# Nanobody design against a YozE SAM-like fold from Microbacteriaceae

Target: MTQTFPAWLRDQEKRDDEVGEFAQTFADRDDLPEHGGRSIYEGYFASEPASAQAGLDRAWMEFQAHPEPSATSDQPEGLR

Starting nanobody (numbered sequentially, like the target): QVQLQESGGGLVQAGGSLRLSCAASGILYRILAMAWYRQTPGKQRERIAIIFKSGSTYYVDSVKGRFTISRDDAKNTMYLQMNSLIPEDTAVYYCNLRELVDGTMERFWGRGTQVTVSS

Co-folded model of the target and the binder:
């Protein structure tokens, strides 16, 4: 299933590992950007503790291993 | 099966402190996390703090620096130390336990304890 990063992350909440902790903590936040690349999420989590930033790193790496992670991009054809 | 018992709520003046406790008993599986929520009338419950088995903790901005969540694994008890209380902290505070039961995350709730902060 091709999903945005937050949508993919919500499916991870039952994991008993760092990605699961990250998902349970953050995936349902109302202000979490629904779309964007790594830099958008790095910026969003910049004020959170180091454990959240480590969780993002691992979660993003696993998200990127799934088919079509670029489907979360809102860069229409023609953007520079 | 799991039962959660909150204690420590009450009336306190602004600037004061309270310590809430939540004891888990009954049949326990693999605990993933424990959390504190609070609710004012007419609004949805808000998660204000969560602590994971790993020891990682997270807070909402409105309580960061004032509230501290902790747990005693030997007693299956979670605590919330609330300092520098303000009237806006007035709410019913609920204990939440998250367990992994047969591959599924299950959530359990206490009955709540009232905290009232007077100005």
């Amino acid at each position: 299933m091709t999903q945005t990063f937050p949508a993919w992350l919500r499916d991870q909440e039952k994991r008993d590992d760092e990605v699961g902790e990250f998902a349970q903590t953050f995936a349902d936040r109302d202000d979490l950007p629904e779309h964007g690349g790594r830099s958008i999420y790095e910026g969003y989590f910049a004020s959170e503790p180091a454990s959240a930033q480590a969780g993002l790193d691992r979660a993003w790496m696993e998200f990127q291993a799934h088919p079509e992670p670029s489907a979360t991009s809102d860069q229409p054809e023609g953007l520079r | 099966q799991v039962q959660l018992q909150e204690s420590g709520g009450g009336l306190v003046q602004a600037g004061g402190s309270l310590r809430l406790s939540c004891a888990a008993s009954g049949i326990l599986y693999r605990i993933l996390a424990m959390a504190w929520y609070r609710q004012t009338p007419g609004k949805q419950r808000e998660r204000i703090a969560i602590i994971f088995k790993s020891g990682s903790t997270y807070y909402v901005d409105s309580v960061k620096g004032r509230f501290t969540i902790s747990r005693d694994d030997a007693k299956n008890t979670m605590y919330l130390q609330m300092n520098s209380l303000i009237p806006e902290d007035t709410a019913v505070y609920y204990c939440n336990l998250r367990e992994l039961v047969d591959g599924t995350m299950e959530r359990f709730w206490g009955r709540g304890t009232q905290v009232t902060v007077s100005s």

All structures and changes in binding described here are computed, not measured.

## Mutant 1

Ser54 to Asp and Tyr58 to Ile alter CDR2, where the serine hydrogen-bonds to target Glu21, and the tyrosine rests on target Thr25, Phe26 and Ala52 and hydrogen-bonds to target Ser51. The pair yields a binder predicted to grip far less firmly than the starting design. No reliable pose emerges. Aspartate probably repels the glutamate, and isoleucine lacks the ring and hydroxyl.

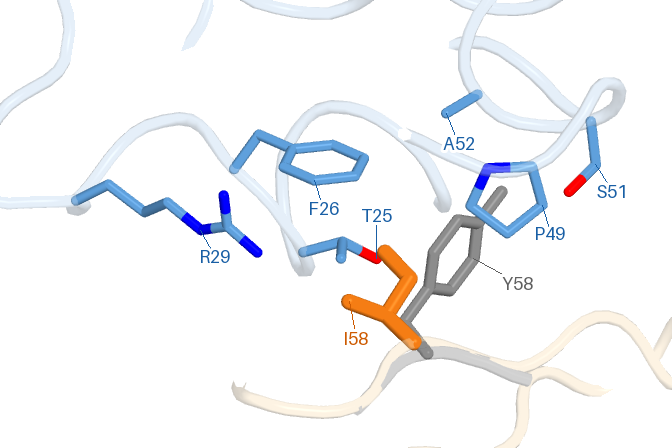
Tyr58 to Ile, overlaid on the earlier pose near target Thr25, Phe26 and Ser51, with the old side chain gray, the new one orange and target residues blue. Dashes in these pictures mark polar contacts in a single prediction; a bond that most other predictions lack is treated as absent in the text.

## Mutant 2

Phe52 to Leu and Tyr58 to Leu replace CDR2 rings lying against target Glu21 and Gln24, and target Thr25 and Phe26, respectively. With these substitutions, the modelled association deteriorates. The binder's placement is uncertain, but leucines may cover this helix less well than flat rings.

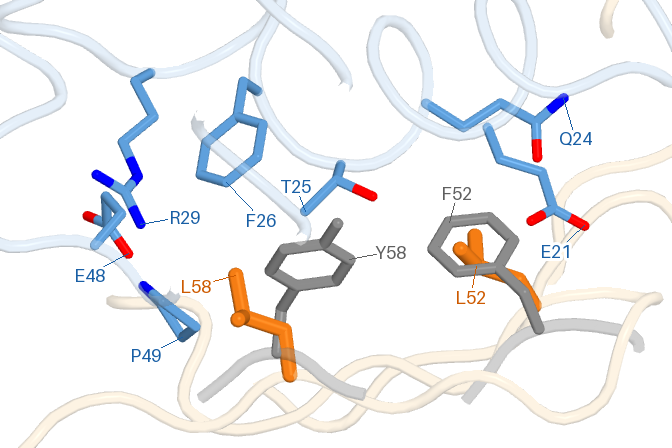
Phe52 to Leu and Tyr58 to Leu, with target Glu21, Gln24, Thr25 and Phe26.

## Mutant 3

Leu32 to Glu changes a CDR1 residue touching target Asp16, Phe52 to Leu changes the ring on target Glu21 and Gln24, and Arg107 to Leu changes a CDR3 residue salt-bridged to target Glu13. The binder is then predicted to bind much more weakly. It finds no dependable pose, plausibly because it adds an acid and loses a base opposite an acidic surface.

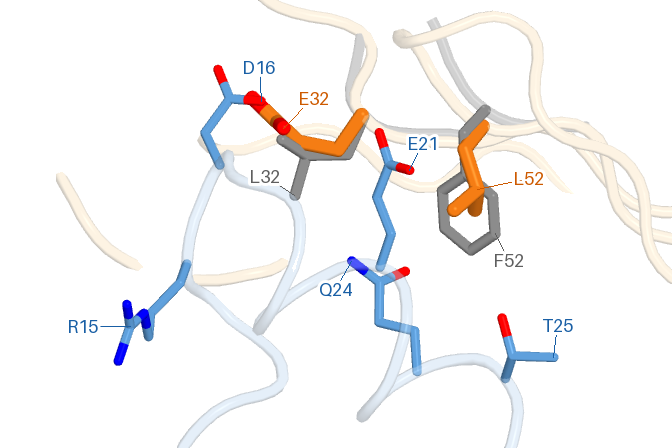
Phe52 to Leu and Leu32 to Glu, overlaid on the earlier pose near target Asp16, Glu21 and Gln24.

## Mutant 4

Consider Phe52 to Tyr and Arg107 to Lys, at the contacts with target Glu21 and Gln24 and with target Glu13. Predicted affinity is lowered, and the pose is unresolved. Both substitutions are conservative, but the added hydroxyl may fit poorly, or the shorter lysine may struggle to reach its partner.

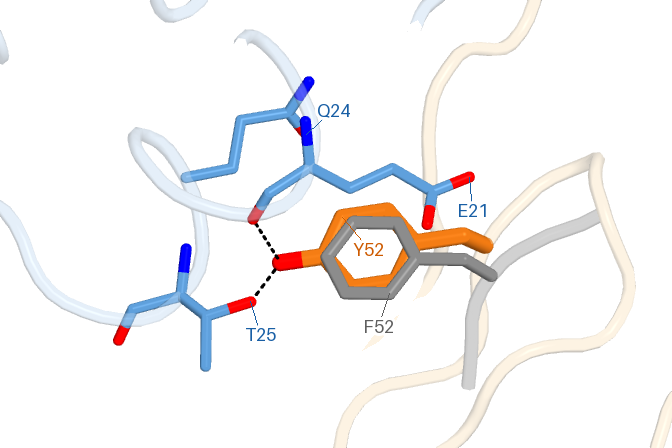
Phe52 to Tyr, with target Glu21, Gln24 and Thr25.

## Mutant 5

This mutant combines Leu28 to Lys in CDR1 with Lys53 to Arg and Ser56 to Asn in CDR2. Leu28 and Lys53 have no stable contacts, and Ser56 only grazes target Glu21 and Ser51. Its computed binding is stronger than that of the starting design, so it becomes the working design.

Arg53 forms a salt bridge with target Asp16, and Asn56 hydrogen-bonds to target Glu21, while Lys28 stays unengaged. Slightly longer side chains probably bring hydrogen-bond donors within reach of these acids, though their individual contributions are unknown.

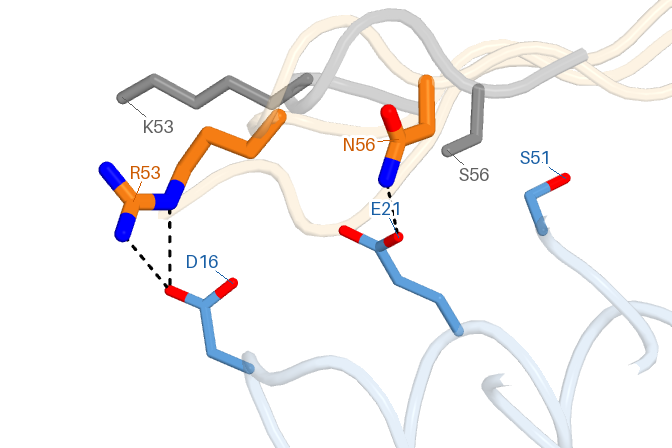
Ser56 to Asn and Lys53 to Arg, with target Asp16, Glu21 and Ser51.

## Mutant 6

Leu32 to Trp enlarges a residue now nestled against target Lys14 and Asp16, and Tyr58 to Arg replaces the ring on target Thr25, Phe26, Ser51 and Ala52. They leave a much weaker binder in the prediction, with no trustworthy pose. Tryptophan may crowd the target loop, and flexible arginine may be a poor stand-in for a ring.

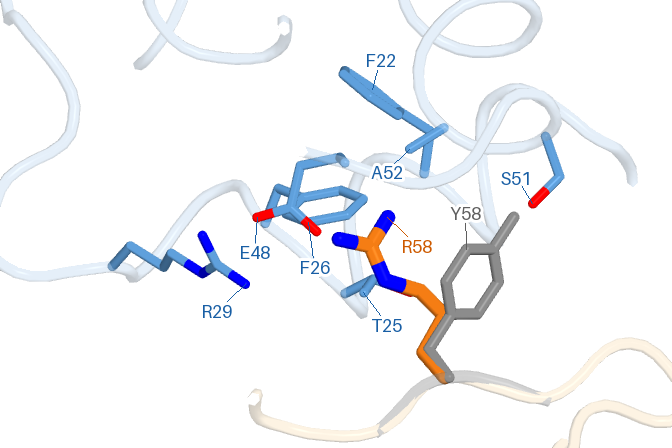
Tyr58 to Arg, overlaid on the earlier pose near target Thr25, Phe26, Ser51 and Ala52.

## Mutant 7

Ala33 to Phe in CDR1 and Leu100 to Val in CDR3 change residues that only brush target Gln24 and Lys14, respectively. They yield a binder expected to grip less firmly than the working design.

Both new side chains pack against those partners, binder Ile50 meets target Thr25, and binder Tyr58 trades its hydrogen bond to target Ser51 for bonds to target Arg29 and Glu48. However, target Gln24 loses its hydrogen bond from binder Arg98 and its packing with binder Met105. The new ring may displace more useful contacts than it supplies.

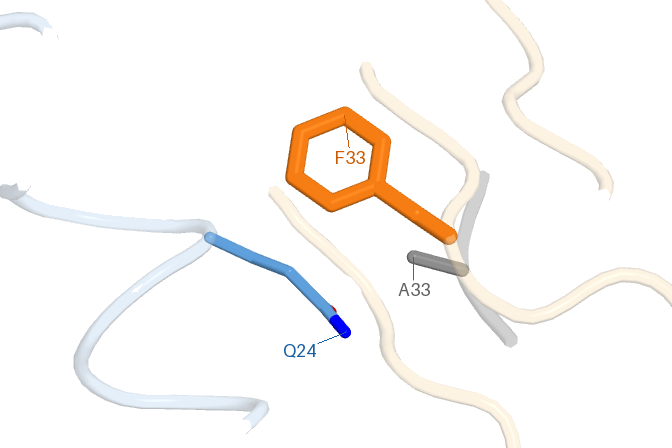
Ala33 to Phe, with target Gln24.

## Mutant 8

Leu32 to Ile, Gly103 to Leu and Arg107 to Gly alter, in turn, the packing on target Lys14 and Asp16, a glancing CDR3 contact with target Lys14, and the salt bridge to target Glu13. With them, the predicted association worsens.

Ile32 keeps only target Asp16, Leu103 remains peripheral, and Gly107 has no lasting contact. Binder Met105 also leaves target Glu13, and binder Arg98 loses its bond to target Gln24. A loosened CDR3 is a likely cause.

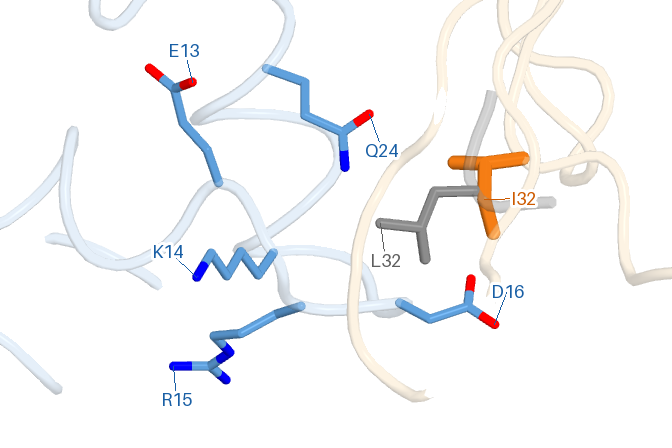
Leu32 to Ile, with target Lys14, Arg15 and Asp16.

## Mutant 9

Arg30 to Lys changes a CDR1 salt bridge to target Asp16, and Met105 to Leu changes CDR3 packing on target Glu13 and Gln24. Following these substitutions, the binder is predicted to bind more strongly, and both enter the working design.

Lys30 preserves the salt bridge, while Leu105 keeps methionine's partners and adds target Lys14. Branched leucine may fit better against the hydrocarbon stems of these polar residues, although the lysine could also contribute.

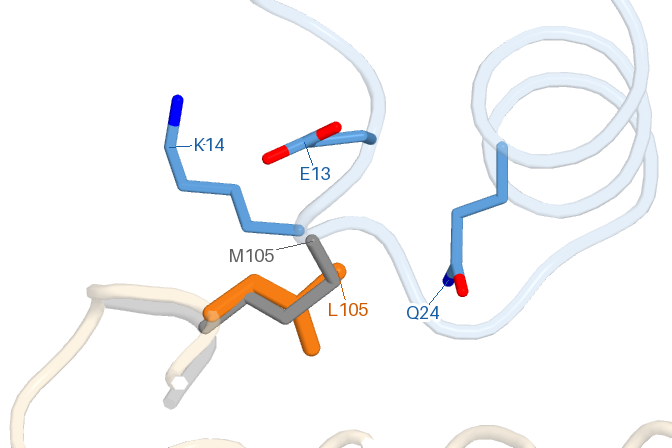
Met105 to Leu, with target Glu13, Lys14 and Gln24.

## Mutant 10

Consider Leu100 to Gln and Gly103 to Ser, where the leucine now leans on target Lys14 and the glycine scarcely meets it. Computed affinity is raised, and both substitutions are carried forward.

Gln100 hydrogen-bonds to the backbone of target Lys14, and Ser103 stays marginal. An amide can satisfy an exposed loop backbone as leucine cannot, which may explain the gain, though serine might also steady CDR3.

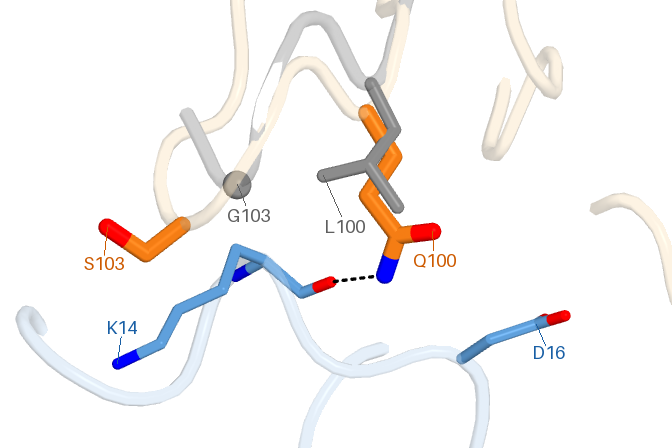
Leu100 to Gln and Gly103 to Ser, with target Lys14 and Asp16.

## Mutant 11

Here the substitutions are Tyr58 to Phe, Ser103 to His and Leu105 to Phe. Tyr58 now covers target Thr25, Phe26 and Pro49 and hydrogen-bonds to target Arg29 and Glu48. Ser103 grazes target Lys14, and Leu105 sits on target Glu13, Lys14 and Gln24. Predicted binding is far weaker than that of the working design.

Phe58 keeps the packing but lacks the hydroxyl for those bonds, Phe105 loses target Gln24, and His103 remains peripheral. These losses apparently outweigh new links from binder Arg98 to the target Gln24 backbone and from binder Arg107 to target Asp28.

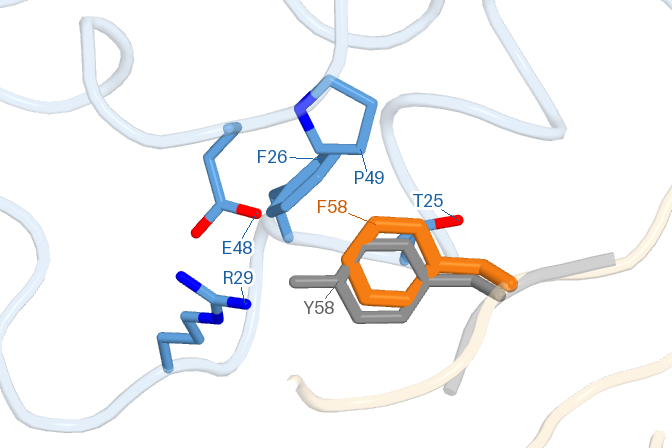
Tyr58 to Phe, with target Thr25, Phe26, Arg29, Glu48 and Pro49.

## Mutant 12

Lys30 to Asp and Leu32 to Asp replace the salt bridge to target Asp16 and the packing on target Lys14 and Asp16. They leave a far weaker binder by prediction, with no credible pose. Repulsion between the new carboxylates and target Asp16 is the likely reason.

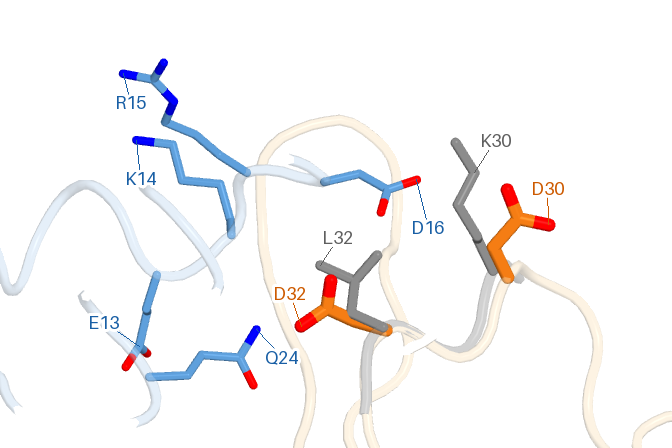
Leu32 to Asp and Lys30 to Asp, overlaid on the earlier pose near target Lys14, Arg15 and Asp16.

## Mutant 13

Phe52 to Leu and Arg107 to Lys revisit the ring on target Glu21 and Gln24 and the salt bridge to target Glu13. They yield a binder with a looser predicted grip.

Leu52 keeps the ring's partners, but Lys107 hardly reaches target Glu13, consistent with a need for arginine's length. CDR2 also rearranges: the backbones of binder Arg53 and Ser54 bond to target Glu21 in place of binder Asn56, and binder Tyr58 swaps target Arg29 and Glu48 for target Ser51.

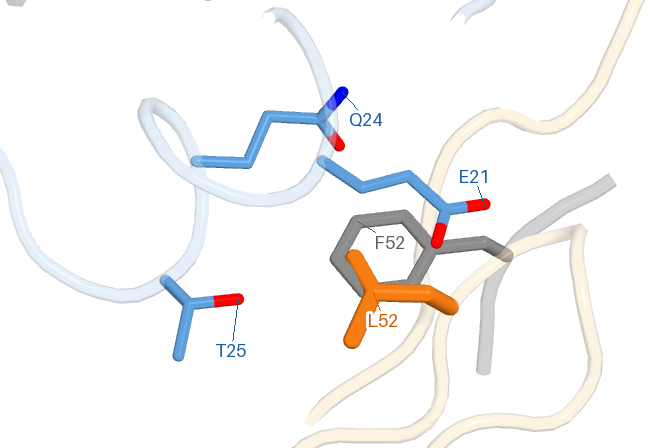
Phe52 to Leu, with target Glu21, Gln24 and Thr25.

## Mutant 14

Arg53 to Asn changes a salt bridge to target Asp16, and Thr104 to Tyr enlarges a CDR3 residue that skims target Lys14. With them, the modelled association deteriorates sharply.

Asn53 still hydrogen-bonds to target Asp16, and binder Lys30 gains packing there, but Tyr104 adds little and binder Tyr58 loses its bonds to target Arg29 and Glu48. A neutral amide probably cannot replace the charged pairing.

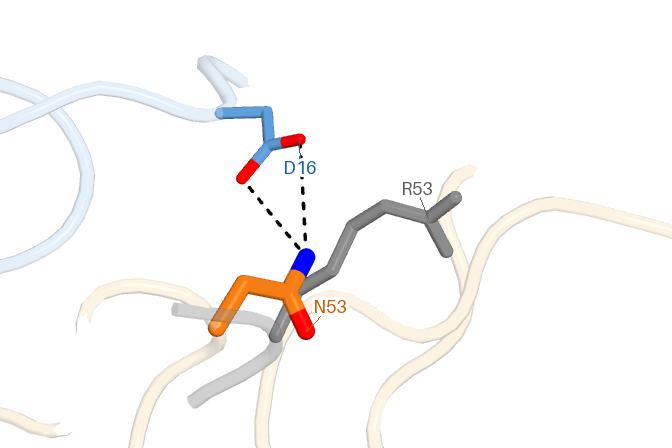
Arg53 to Asn, with target Asp16.

## Mutant 15

Lys30 to Ile replaces a charged partner of target Asp16, and Phe52 to Arg replaces the ring on target Glu21 and Gln24. The binder is then expected to bind much more weakly, and its pose is undetermined. Isoleucine cannot form a salt bridge, and position 52 may need flat packing more than charge, despite the acids nearby.

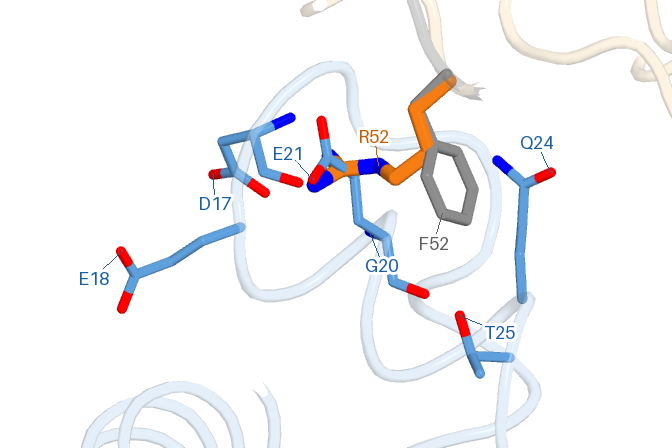
Phe52 to Arg, overlaid on the earlier pose near target Asp17, Glu18, Glu21 and Gln24.

## Mutant 16

Consider Lys28 to Ile, at a position without steady contacts, and Leu105 to Met, which restores the original residue against target Glu13, Lys14 and Gln24. Predicted affinity is greatly lowered.

Met105 keeps the same partners, and Ile28 stays unengaged. Binder Tyr58 exchanges its bonds to target Arg29 and Glu48 for one to target Ser51, and binder Lys30 gains packing on target Asp16. These contacts do not explain so large a drop, though lost long-range attraction to the acidic target may contribute.

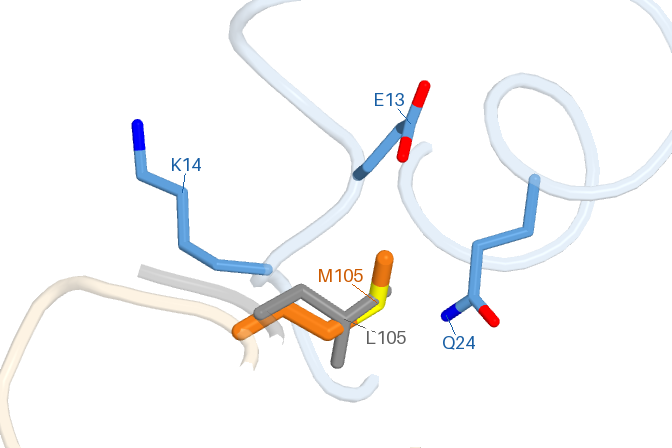
Leu105 to Met, with target Glu13, Lys14 and Gln24.

## Mutant 17

This mutant carries Ile50 to Tyr, Gln100 to Glu and Ser103 to Gln. Ile50 in CDR2 lightly touches target Gln24, Gln100 bonds to the target Lys14 backbone, and Ser103 brushes that same lysine. Computed binding is far weaker than that of the working design, and no firm pose results. Tyrosine may crowd the helix, while glutamate loses the amide donor and brings negative charge toward an acidic region.

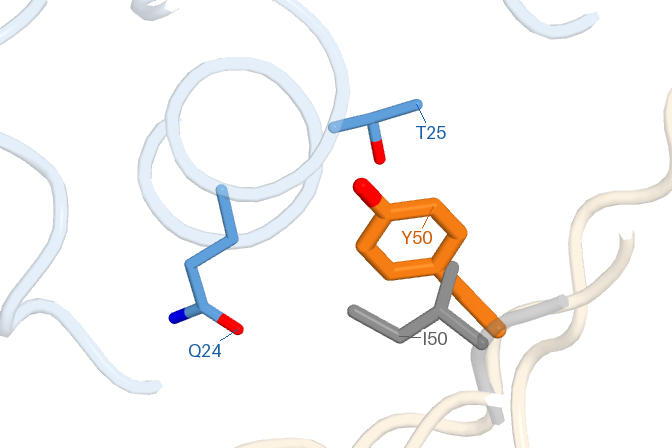
Ile50 to Tyr, with target Gln24 and Thr25.

## Mutant 18

Tyr58 to Thr and Leu105 to Thr shorten the side chains on target Thr25, Phe26 and Pro49 and on target Glu13, Lys14 and Gln24. They leave a binder predicted to be much weaker, with no convincing placement. Threonine is probably too small to fill either site or to reach tyrosine's hydrogen-bond partners.

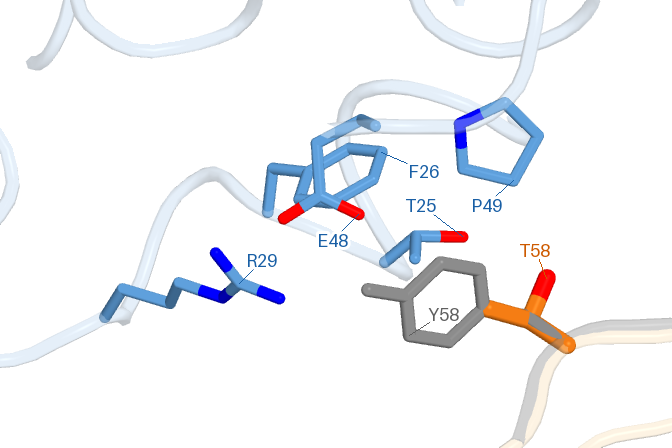
Tyr58 to Thr, overlaid on the earlier pose near target Thr25, Phe26, Arg29, Glu48 and Pro49.

## Mutant 19

Tyr58 to Phe removes the hydroxyl bonded to target Arg29 and Glu48, Thr104 to Ile changes a fringe contact with target Lys14, and Leu105 to Val shortens the residue on target Glu13, Lys14 and Gln24. They yield a binder modelled to grip less firmly than the working design.

Phe58 retains only its packing, Ile104 makes no steady contact, and Val105 misses target Gln24. As in mutant 11, the losses at positions 58 and 105 coincide, so either could be responsible.

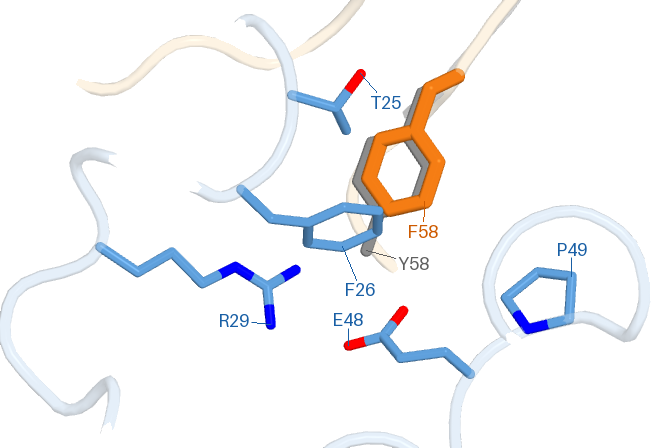
Tyr58 to Phe, with target Thr25, Phe26, Arg29, Glu48 and Pro49.

## The resulting design

The best design is mutant 10, which also carries the substitutions of mutants 5 and 9: QVQLQESGGGLVQAGGSLRLSCAASGIKYKILAMAWYRQTPGKQRERIAIIFRSGNTYYVDSVKGRFTISRDDAKNTMYLQMNSLIPEDTAVYYCNLREQVDSTLERFWGRGTQVTVSS

It is predicted to bind far more strongly than the starting nanobody, with a confidently modelled interface.

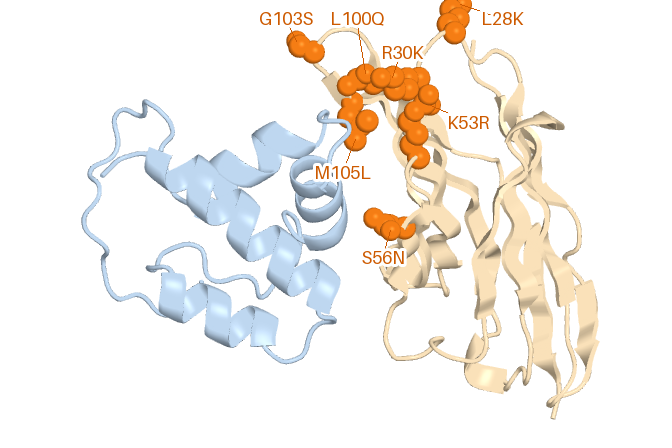
The whole final complex, with the target pale blue, the binder pale orange and side chains that differ from the start as orange spheres.

## What this target wants

The predictions favor positive charges and hydrogen-bond donors facing the target's acids: binder Lys30 and Arg53 at target Asp16, binder Arg107 at target Glu13, and binder Ser54 and Asn56 at target Glu21. They also favor an amide at binder position 100 for the target Lys14 backbone, and leucines at 32 and 105 beside that lysine.

Along the helix from target Glu21 to Phe26, they favor binder Phe52 and Tyr58, the latter with a hydroxyl that can reach target Arg29 and Glu48. Binder Arg98 bonds to target Gln24, and framework Arg47 to the backbone of target Gln24 and Thr25, though neither arginine is varied here.

Since every mutant combines substitutions, these preferences are inferences. The predictions argue against acids at binder positions 30, 32, 54 and 100, bulky rings at 32, 33 and 50, replacing Phe52, Tyr58 or Arg107, and shortening Leu105.